# Designing a minibinder for a gammaproteobacterial conserved domain protein

The target is a conserved domain protein from Gammaproteobacteria.

Target sequence: MIQLYQPGSATNRPRVDMPTEKLKSLLQELKSELRDAKNADEETRDLMLSLDTQLQAVLNTSSPIDPTIEDTLTELESRFAVDHPIAERCVREILDALNKMGI

Starting binder: PSPAQRAFKKHTFKTIIPSARLLRDVKERGSITPAELALMKKLLFPVREIRKTMRENPSLRAVISELLVKQLAYIDKEMDKIIKANN

Co-folded model of the target and the binder:
């Protein structure tokens, strides 16, 4: 029997899952945007690998957030700001989600 | 990198982001409000100061990628053009 609601319904919303699910989705969207942008330079790719490692640690463990993650995100946002508006938005939303988790 | 180099990188990133965003919004819409024009004039000053600092300080220039140098030049040129057209 399927009840009226599951986690995420209006009456019982699991708050931990919302930021974590949003972070996963944003990271996958960002990776997809960069896969399509075959001209991304090696430094941008290295920053993305670093970000991926740092975010996986947040998503998979209760480990403290690496304090350099904000610097990595800010540099990526600046690199995307002119020519990659979707990627820049993803980076900004990741920063916002981390802030909601208490960075 | 030295503390001065790290600070200059961060300042450069934080200058490019809002400047590029405002420029993109204005160009996509094809118009600029008085508040946006005032903000654009304000944002152009640090863009120009960063570009001047890079010309005058090789150690600070060395920590800024060619991509960001080109973005700063683009922002400077496009903002100047919009400001002059609306002044």
């Amino acid at each position: 029997m399927i009840q009226l609601y599951q986690p995420g319904s209006a009456t019982n919303r699991p708050r931990v899952d919302m930021p974590t699910e949003k972070l996963k989705s944003l990271l996958q969207e960002l990776k997809s945007e960069l896969r399509d942008a075959k001209n991304a330079d090696e430094e941008t790719r290295d920053l993305m690998l670093s970000l991926d490692t740092q975010l996986q640690a947040v998503l998979n463990t209760s480990s403290p957030i690496d304090p350099t993650i904000e610097d990595t995100l800010t540099e990526l946002e600046s690199r995307f700001a002119v020519d990659h508006p979707i990627a820049e938005r993803c980076v900004r939303e990741i920063l916002d989600a981390l802030n909601k988790m208490g960075i | 990198p030295s503390p001065a180099q790290r600070a200059f990188k961060k300042h450069t990133f934080k200058t490019i982001i809002p400047s590029a965003r405002l420029l993109r919004d204005v160009k996509e819409r094809g118009s600029i409000t008085p508040a946006e024009l005032a903000l654009m004039k304000k944002l152009l000053f640090p863009v120009r100061e960063i570009r001047k600092t890079m010309r005058e300080n090789p150690s600070l220039r060395a920590v800024i990628s060619e991509l960001l140098v080109k973005q700063l030049a683009y922002i400077d040129k496009e903002m100047d053009k919009i400001i002059k057209a609306n002044n």

All structures and binding outcomes here are computed predictions, untested by experiment.

## The binder's helices and contact face

Q: In step 1, what does L60F + V69I do to the starting binder?

A: Predicted affinity rises, and this becomes the running best. Neither position, in binder helices 3 and 4 respectively, touches the target steadily before or after, so contacts do not explain the gain.

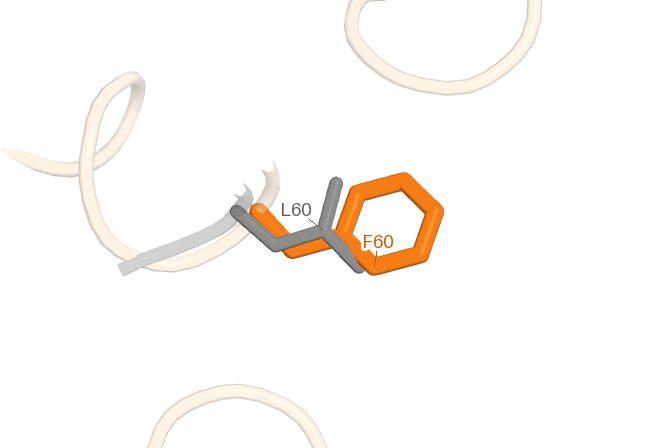
L60F, with no target residue near enough to draw; close-ups show old side chains in gray, new ones in orange and target residues in blue. These views use one predicted model apiece and draw its polar contacts as dashes; the text counts only contacts that most of the models share.

Q: How does F13H + R24Q + L68A fare in step 2?

A: Predicted affinity falls sharply, and the variant has no reliable placement. Binder Phe13 had covered target Thr74, Glu75 and Ser78, and binder Leu68 had met Ser78 and Arg79. Binder Arg24 had formed a salt bridge with target Glu88, which neutral glutamine cannot replace. Any of these changes could be responsible.

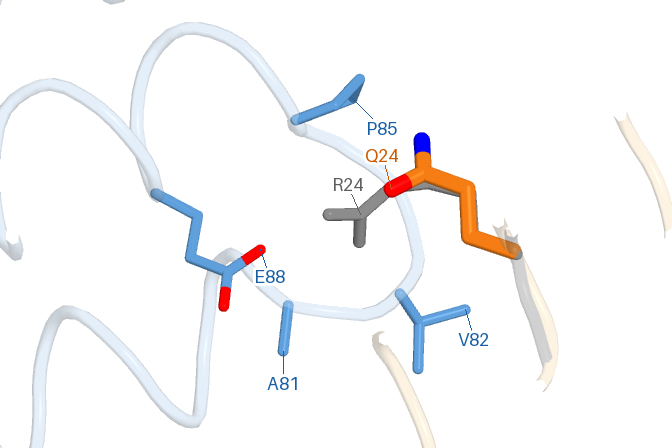
R24Q overlaid on the earlier pose, with target Ala81, Val82, Pro85 and Glu88.

Q: Step 3 tries A20M + R24H + L67R. What follows?

A: This is expected to be a much weaker binder, with an uncertain pose. Methionine may crowd the spot where binder Ala20 meets target Ala81 and Val82. Histidine lacks Arg24's reach and dependable charge, while binder Arg67 could repel target Arg79.

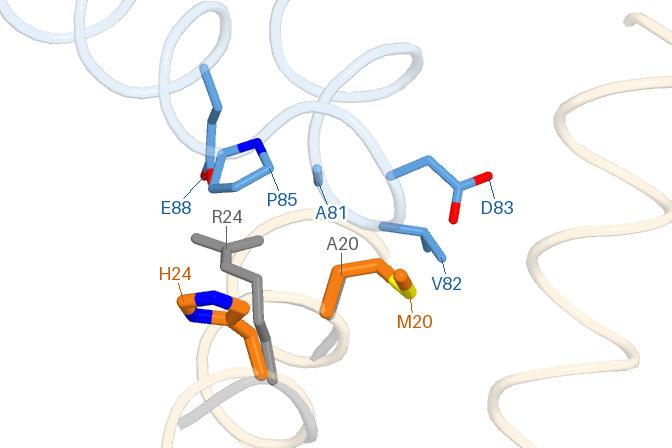
R24H and A20M overlaid on the earlier pose, with target Ala81, Val82, Pro85 and Glu88.

Q: What about K14R + Y74L + I75V in step 4?

A: Predicted affinity is far lower, and no dependable complex emerges. Binder Lys14 only grazed target Thr74, but Tyr74 and Ile75 of binder helix 4 both rested against target Val82. Shrinking both may leave that hydrophobic side chain poorly covered.

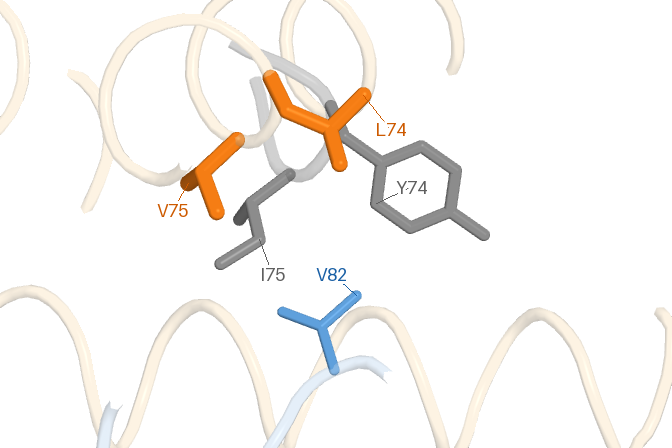
Y74L and I75V beside target Val82.

Q: Step 5 introduces F13Y + I16H + I17R. What is the effect?

A: The set is predicted to impair binding severely, leaving the pose unresolved. All three original helix 1 side chains lay against target Ser78, with binder Ile17 also reaching Glu77. More polar replacements plausibly disrupt this hydrophobic cover.

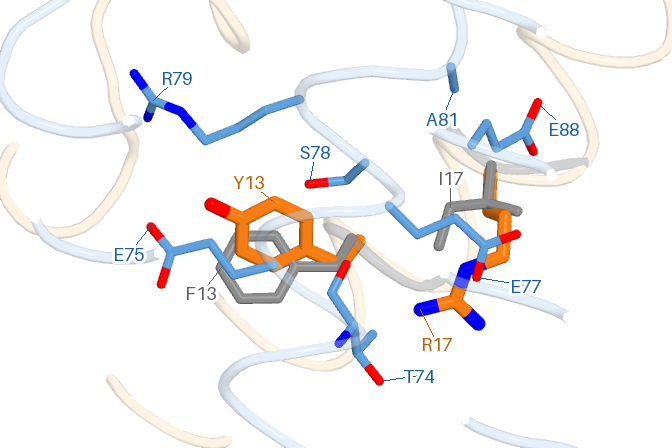
I17R and F13Y overlaid on the earlier pose, with target Thr74, Glu75, Glu77 and Ser78.

Q: How does F13L + P34K compare in step 6?

A: Predicted affinity drops steeply. Binder Leu13 still meets target Thr74, Glu75 and Ser78, and position 34 in binder helix 2 makes no lasting contact either way. Leucine may fit less well than phenylalanine's flat ring, but the contacts alone do not show why.

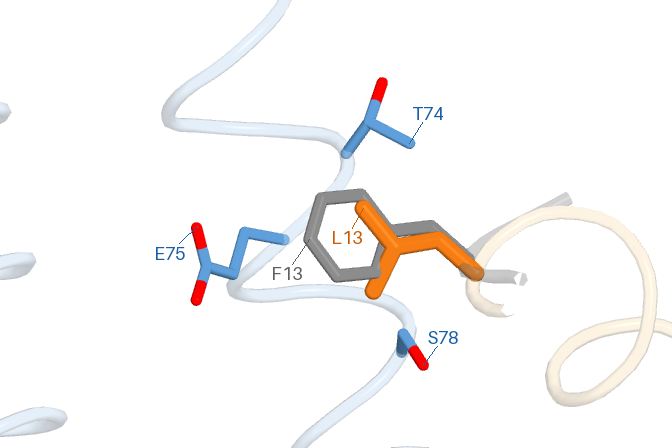
F13L with target Thr74, Glu75 and Ser78.

## Around target Arg79 and Val82

Q: What happens with F13Y + Q71D + I75V in step 7?

A: The combination is predicted to be very harmful. Binder Tyr13 adds a hydrogen bond to target Glu75, but Asp71 loses glutamine's bond to the target Arg79 backbone and brings negative charge near target Asp83. Binder Val75 only brushes target Val82, and Leu68 loses its contacts. Repulsion and looser packing may outweigh the new bond.

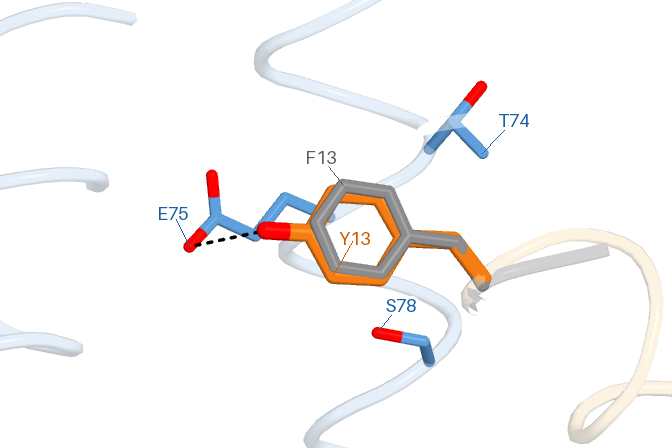
F13Y with target Thr74, Glu75 and Ser78.

Q: And A20R + L67Q in step 8?

A: Predicted affinity is much lower, with no trustworthy pose. Arginine may be too large for binder Ala20's place against target Ala81 and Val82. Glutamine also makes binder position 67 polar where leucine had leaned on target Arg79.

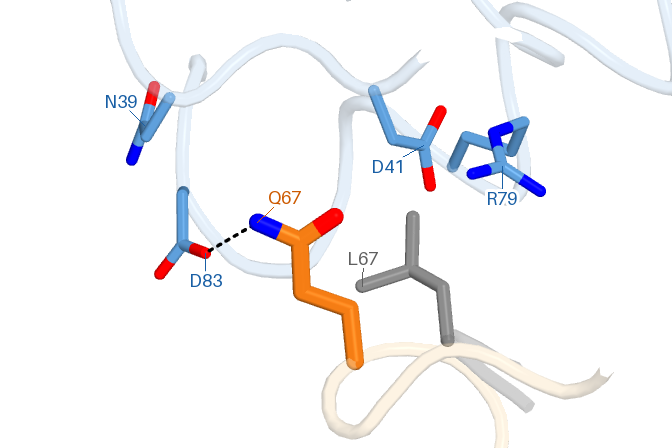
L67Q with target Asn39, Asp41, Arg79 and Asp83.

Q: Step 9 combines P34K + L68H + Q71N. What results?

A: The set is predicted to improve binding and becomes the running best. Binder His68 keeps leucine's contacts with target Ser78 and Arg79 and adds a hydrogen bond to Ser78, a possible source of the gain. Binder Asn71 stays against target Val82, although the bonds from binder positions 71 and 65 to Arg79 disappear. Binder Lys34 makes no steady contact, and its presence here suggests F13L was the problem in step 6.

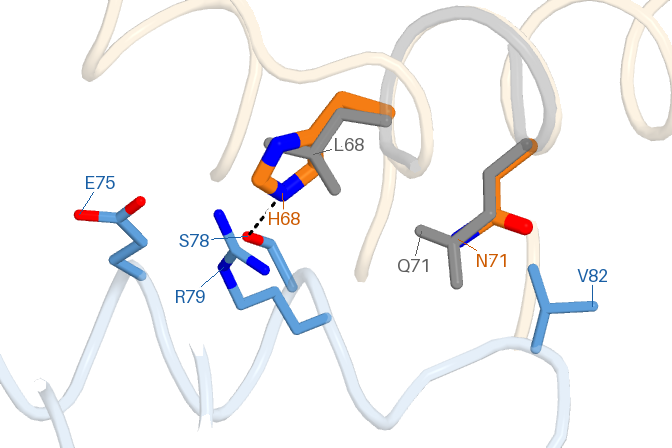
L68H and Q71N with target Glu75, Ser78, Arg79 and Val82.

Q: Where does R24H + L67I + I75N lead in step 10?

A: The variant is expected to be a far weaker binder, and its placement is uncertain. Replacing binder Arg24 gives up the side chain that bonded to the target's Ala81 backbone and Glu88. Binder Asn75 puts a polar group near target Val82, and Ile67 reshapes the surface facing Arg79. Their effects cannot be separated.

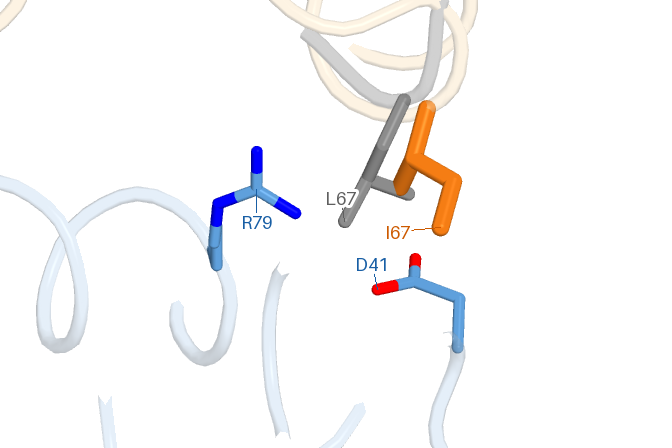
L67I overlaid on the earlier pose, with target Asp41 and Arg79.

## The target's acidic residues

Q: What comes of F13E + R21K + R24F in step 11?

A: Predicted affinity falls heavily, and no convincing pose is found. Binder Glu13 would put negative charge beside target Glu75, and Phe24 cannot form a salt bridge. Binder Lys21 stays positive but may not span target Glu77 and Glu88 as arginine did.

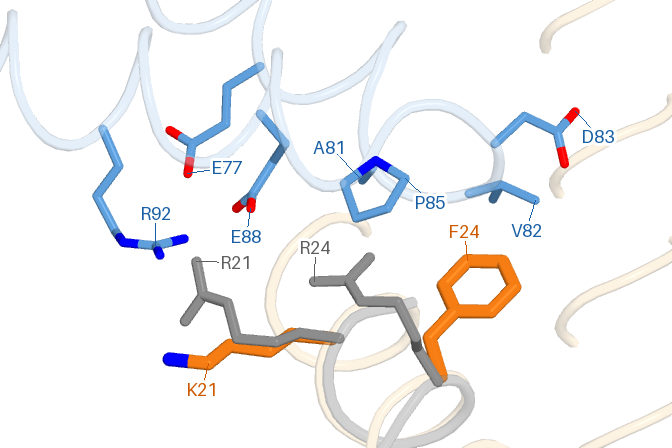
R24F and R21K overlaid on the earlier pose, with target Glu77, Ala81, Pro85 and Glu88.

Q: Step 12 tests R24A + L67Q + H68Y. How does it do?

A: Predicted affinity is far lower. Binder Ala24 loses arginine's hold on target Ala81, Pro85 and Glu88, and Ala20 slips off Val82. Binder Gln67 still meets target Arg79, while Tyr68 trades the Ser78 hydrogen bond for one to the Glu75 backbone. New polar links from binder Lys9, Ser65 and Asn71 apparently cannot compensate.

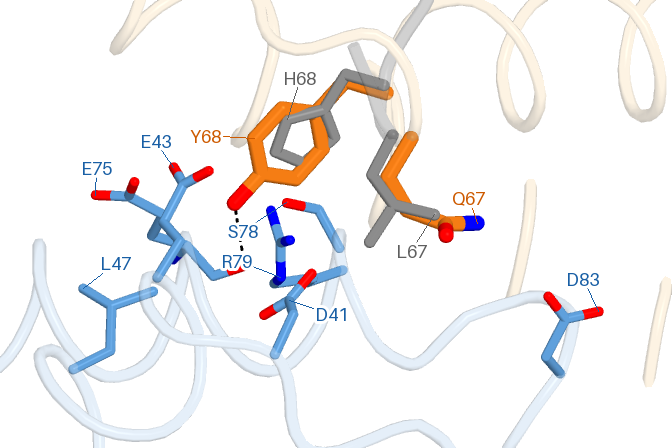
H68Y and L67Q with target Asp41, Glu75, Ser78 and Arg79.

Q: What does K10R + R21A + Y74F do in step 13?

A: It is predicted to impair binding greatly, and the complex cannot be placed reliably. Binder Arg10 keeps the charge that paired with target Asp71, and Phe74 keeps the ring that met Val82. R21A removes salt bridges to target Glu77 and Glu88, making it the likeliest cause, though it is not tested alone.

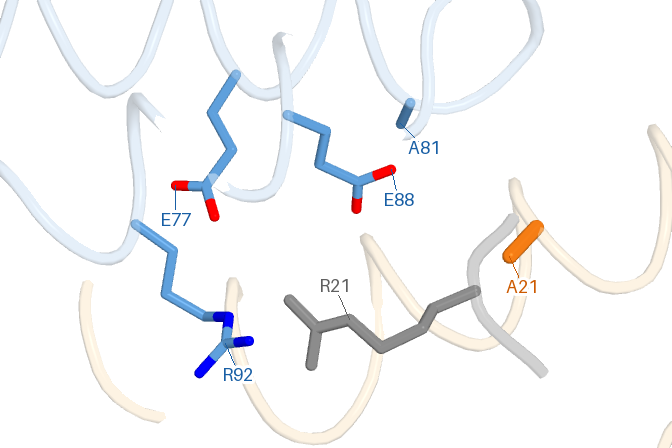
R21A with target Glu77, Ala81, Glu88 and Arg92.

## The interface rim and its surroundings

Q: How does N57H + M79L + K81E perform in step 14?

A: Predicted affinity is higher, so this is the new running best. None of these binder positions, one in a loop and two in helix 4, holds a steady target contact. Binder Ser65 regains its hydrogen bond to target Arg79, while Ile16 leaves Ser78. The benefit may be indirect.

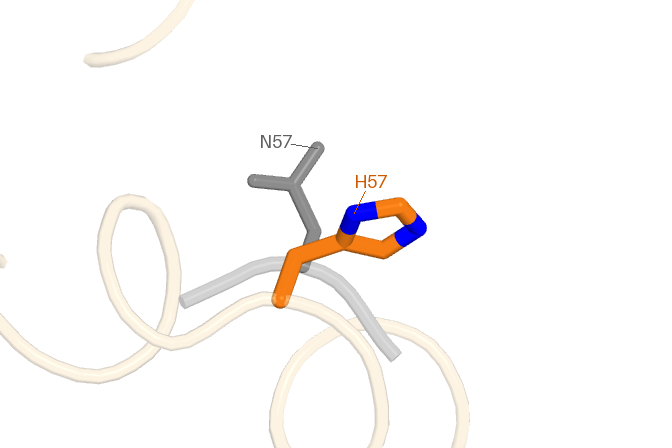
N57H, with no target residue near enough to draw.

Q: Step 15 makes K10G + A20G + L67I. What is the outcome?

A: Predicted affinity falls. Binder Gly10 loses the salt bridge to target Asp71, Gly20 keeps only a faint touch on Ala81, and Lys14 leaves Thr74. Binder Ile67 still meets target Arg79, Ile16 returns to Ser78, and Asn71 gains hydrogen bonds to the target backbone. The glycines may cost both contact and helix stability.

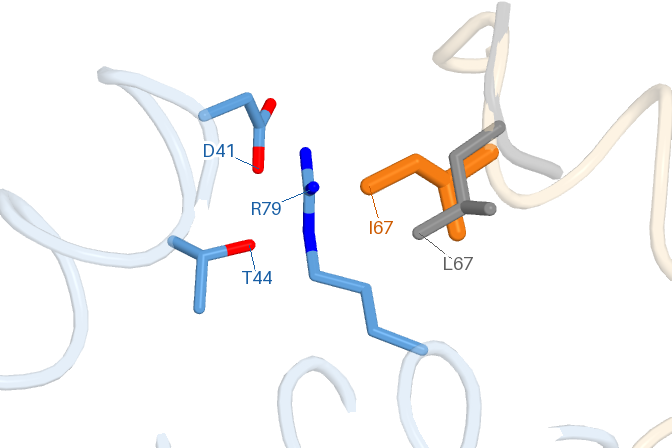
L67I with target Asp41, Thr44 and Arg79.

Q: What about S65P + L67F + A85E in step 16?

A: This is expected to be a weaker binder. Proline in the binder's loop cannot make Ser65's hydrogen bond to target Arg79, and Glu85 makes no steady contact. Binder Phe67 reaches target Val82 as well as Arg79, but binder Tyr74 loses Val82 and Phe13 loses Thr74. The larger ring may displace existing packing.

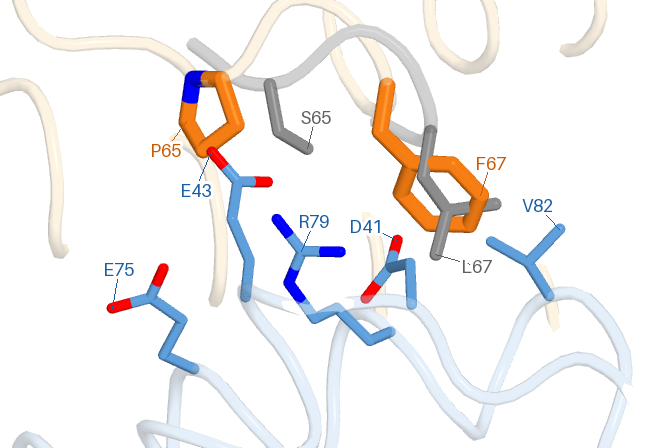
L67F and S65P with target Glu43, Glu75, Arg79 and Val82.

Q: How does A20F + I75L fare in step 17?

A: The pair is predicted to be very harmful. Binder Phe20 still meets target Ala81 and Val82, but Leu75 loses isoleucine's slight touch on Val82. Binder Lys10 switches from target Asp71 to Glu70, Arg24 leaves Pro85, and Ser65 loses its Arg79 bond. Such scattered changes suggest that bulk at position 20 shifts the binder.

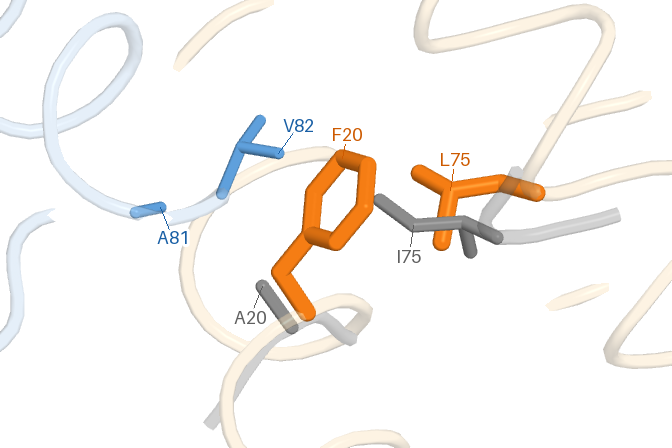
A20F and I75L with target Ala81 and Val82.

Q: Step 18 tries K9G + S65D + N71Y. What follows?

A: Predicted affinity plunges, and the pose is uncertain. Binder Lys9 only skimmed target Glu75, but glycine may loosen helix 1. Binder Asp65 could in principle pair with target Arg79 as serine did, whereas Tyr71 may be too bulky for asparagine's place beside Val82.

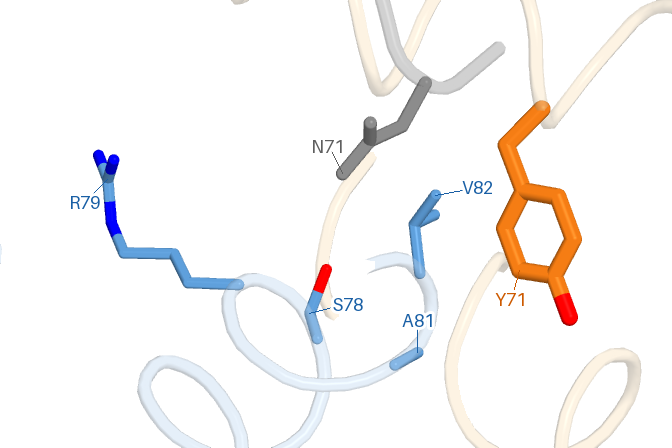
N71Y with target Ser78, Arg79, Ala81 and Val82.

## What this target wants from a binder

The best design comes from step 14 and carries P34K + N57H + L60F + L68H + V69I + Q71N + M79L + K81E. Its interface is confidently modelled, and its predicted affinity is far higher than at the start.

Final binder: PSPAQRAFKKHTFKTIIPSARLLRDVKERGSITKAELALMKKLLFPVREIRKTMREHPSFRAVISELHIKNLAYIDKELDEIIKANN

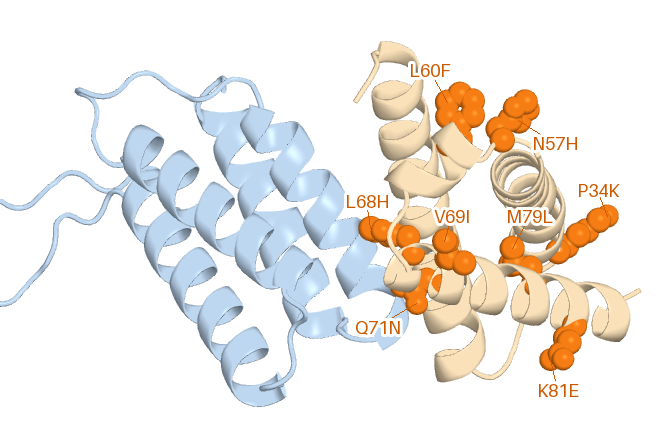
The final complex, with the target pale blue, the binder pale orange and side chains changed from the start as orange spheres.

Substitutions were tested in groups, so advice on single positions is inferred. The predictions favor positive side chains on binder helix 1: Lys10 for target Asp71, Arg21 for Glu77 and Glu88, and Arg24 for Glu88 and the Ala81 backbone. Between these, they favor hydrophobic Phe13 and Ile17 around target Ser78, and small Ala20 against Ala81 and Val82.

On helix 4 and the preceding loop, they favor hydrogen bonds from binder Ser65 to target Arg79 and from His68 to Ser78. Binder Leu67 lies along target Arg79, while compact, neutral Asn71 and aromatic Tyr74 cover Val82.

The predictions argue against removing the binder's salt bridges, replacing Phe13, putting bulk or glycine at position 20, and placing acidic side chains near target Glu75 or Asp83. They also favor exploring positions away from the interface, since two of the three predicted gains come entirely from substitutions there.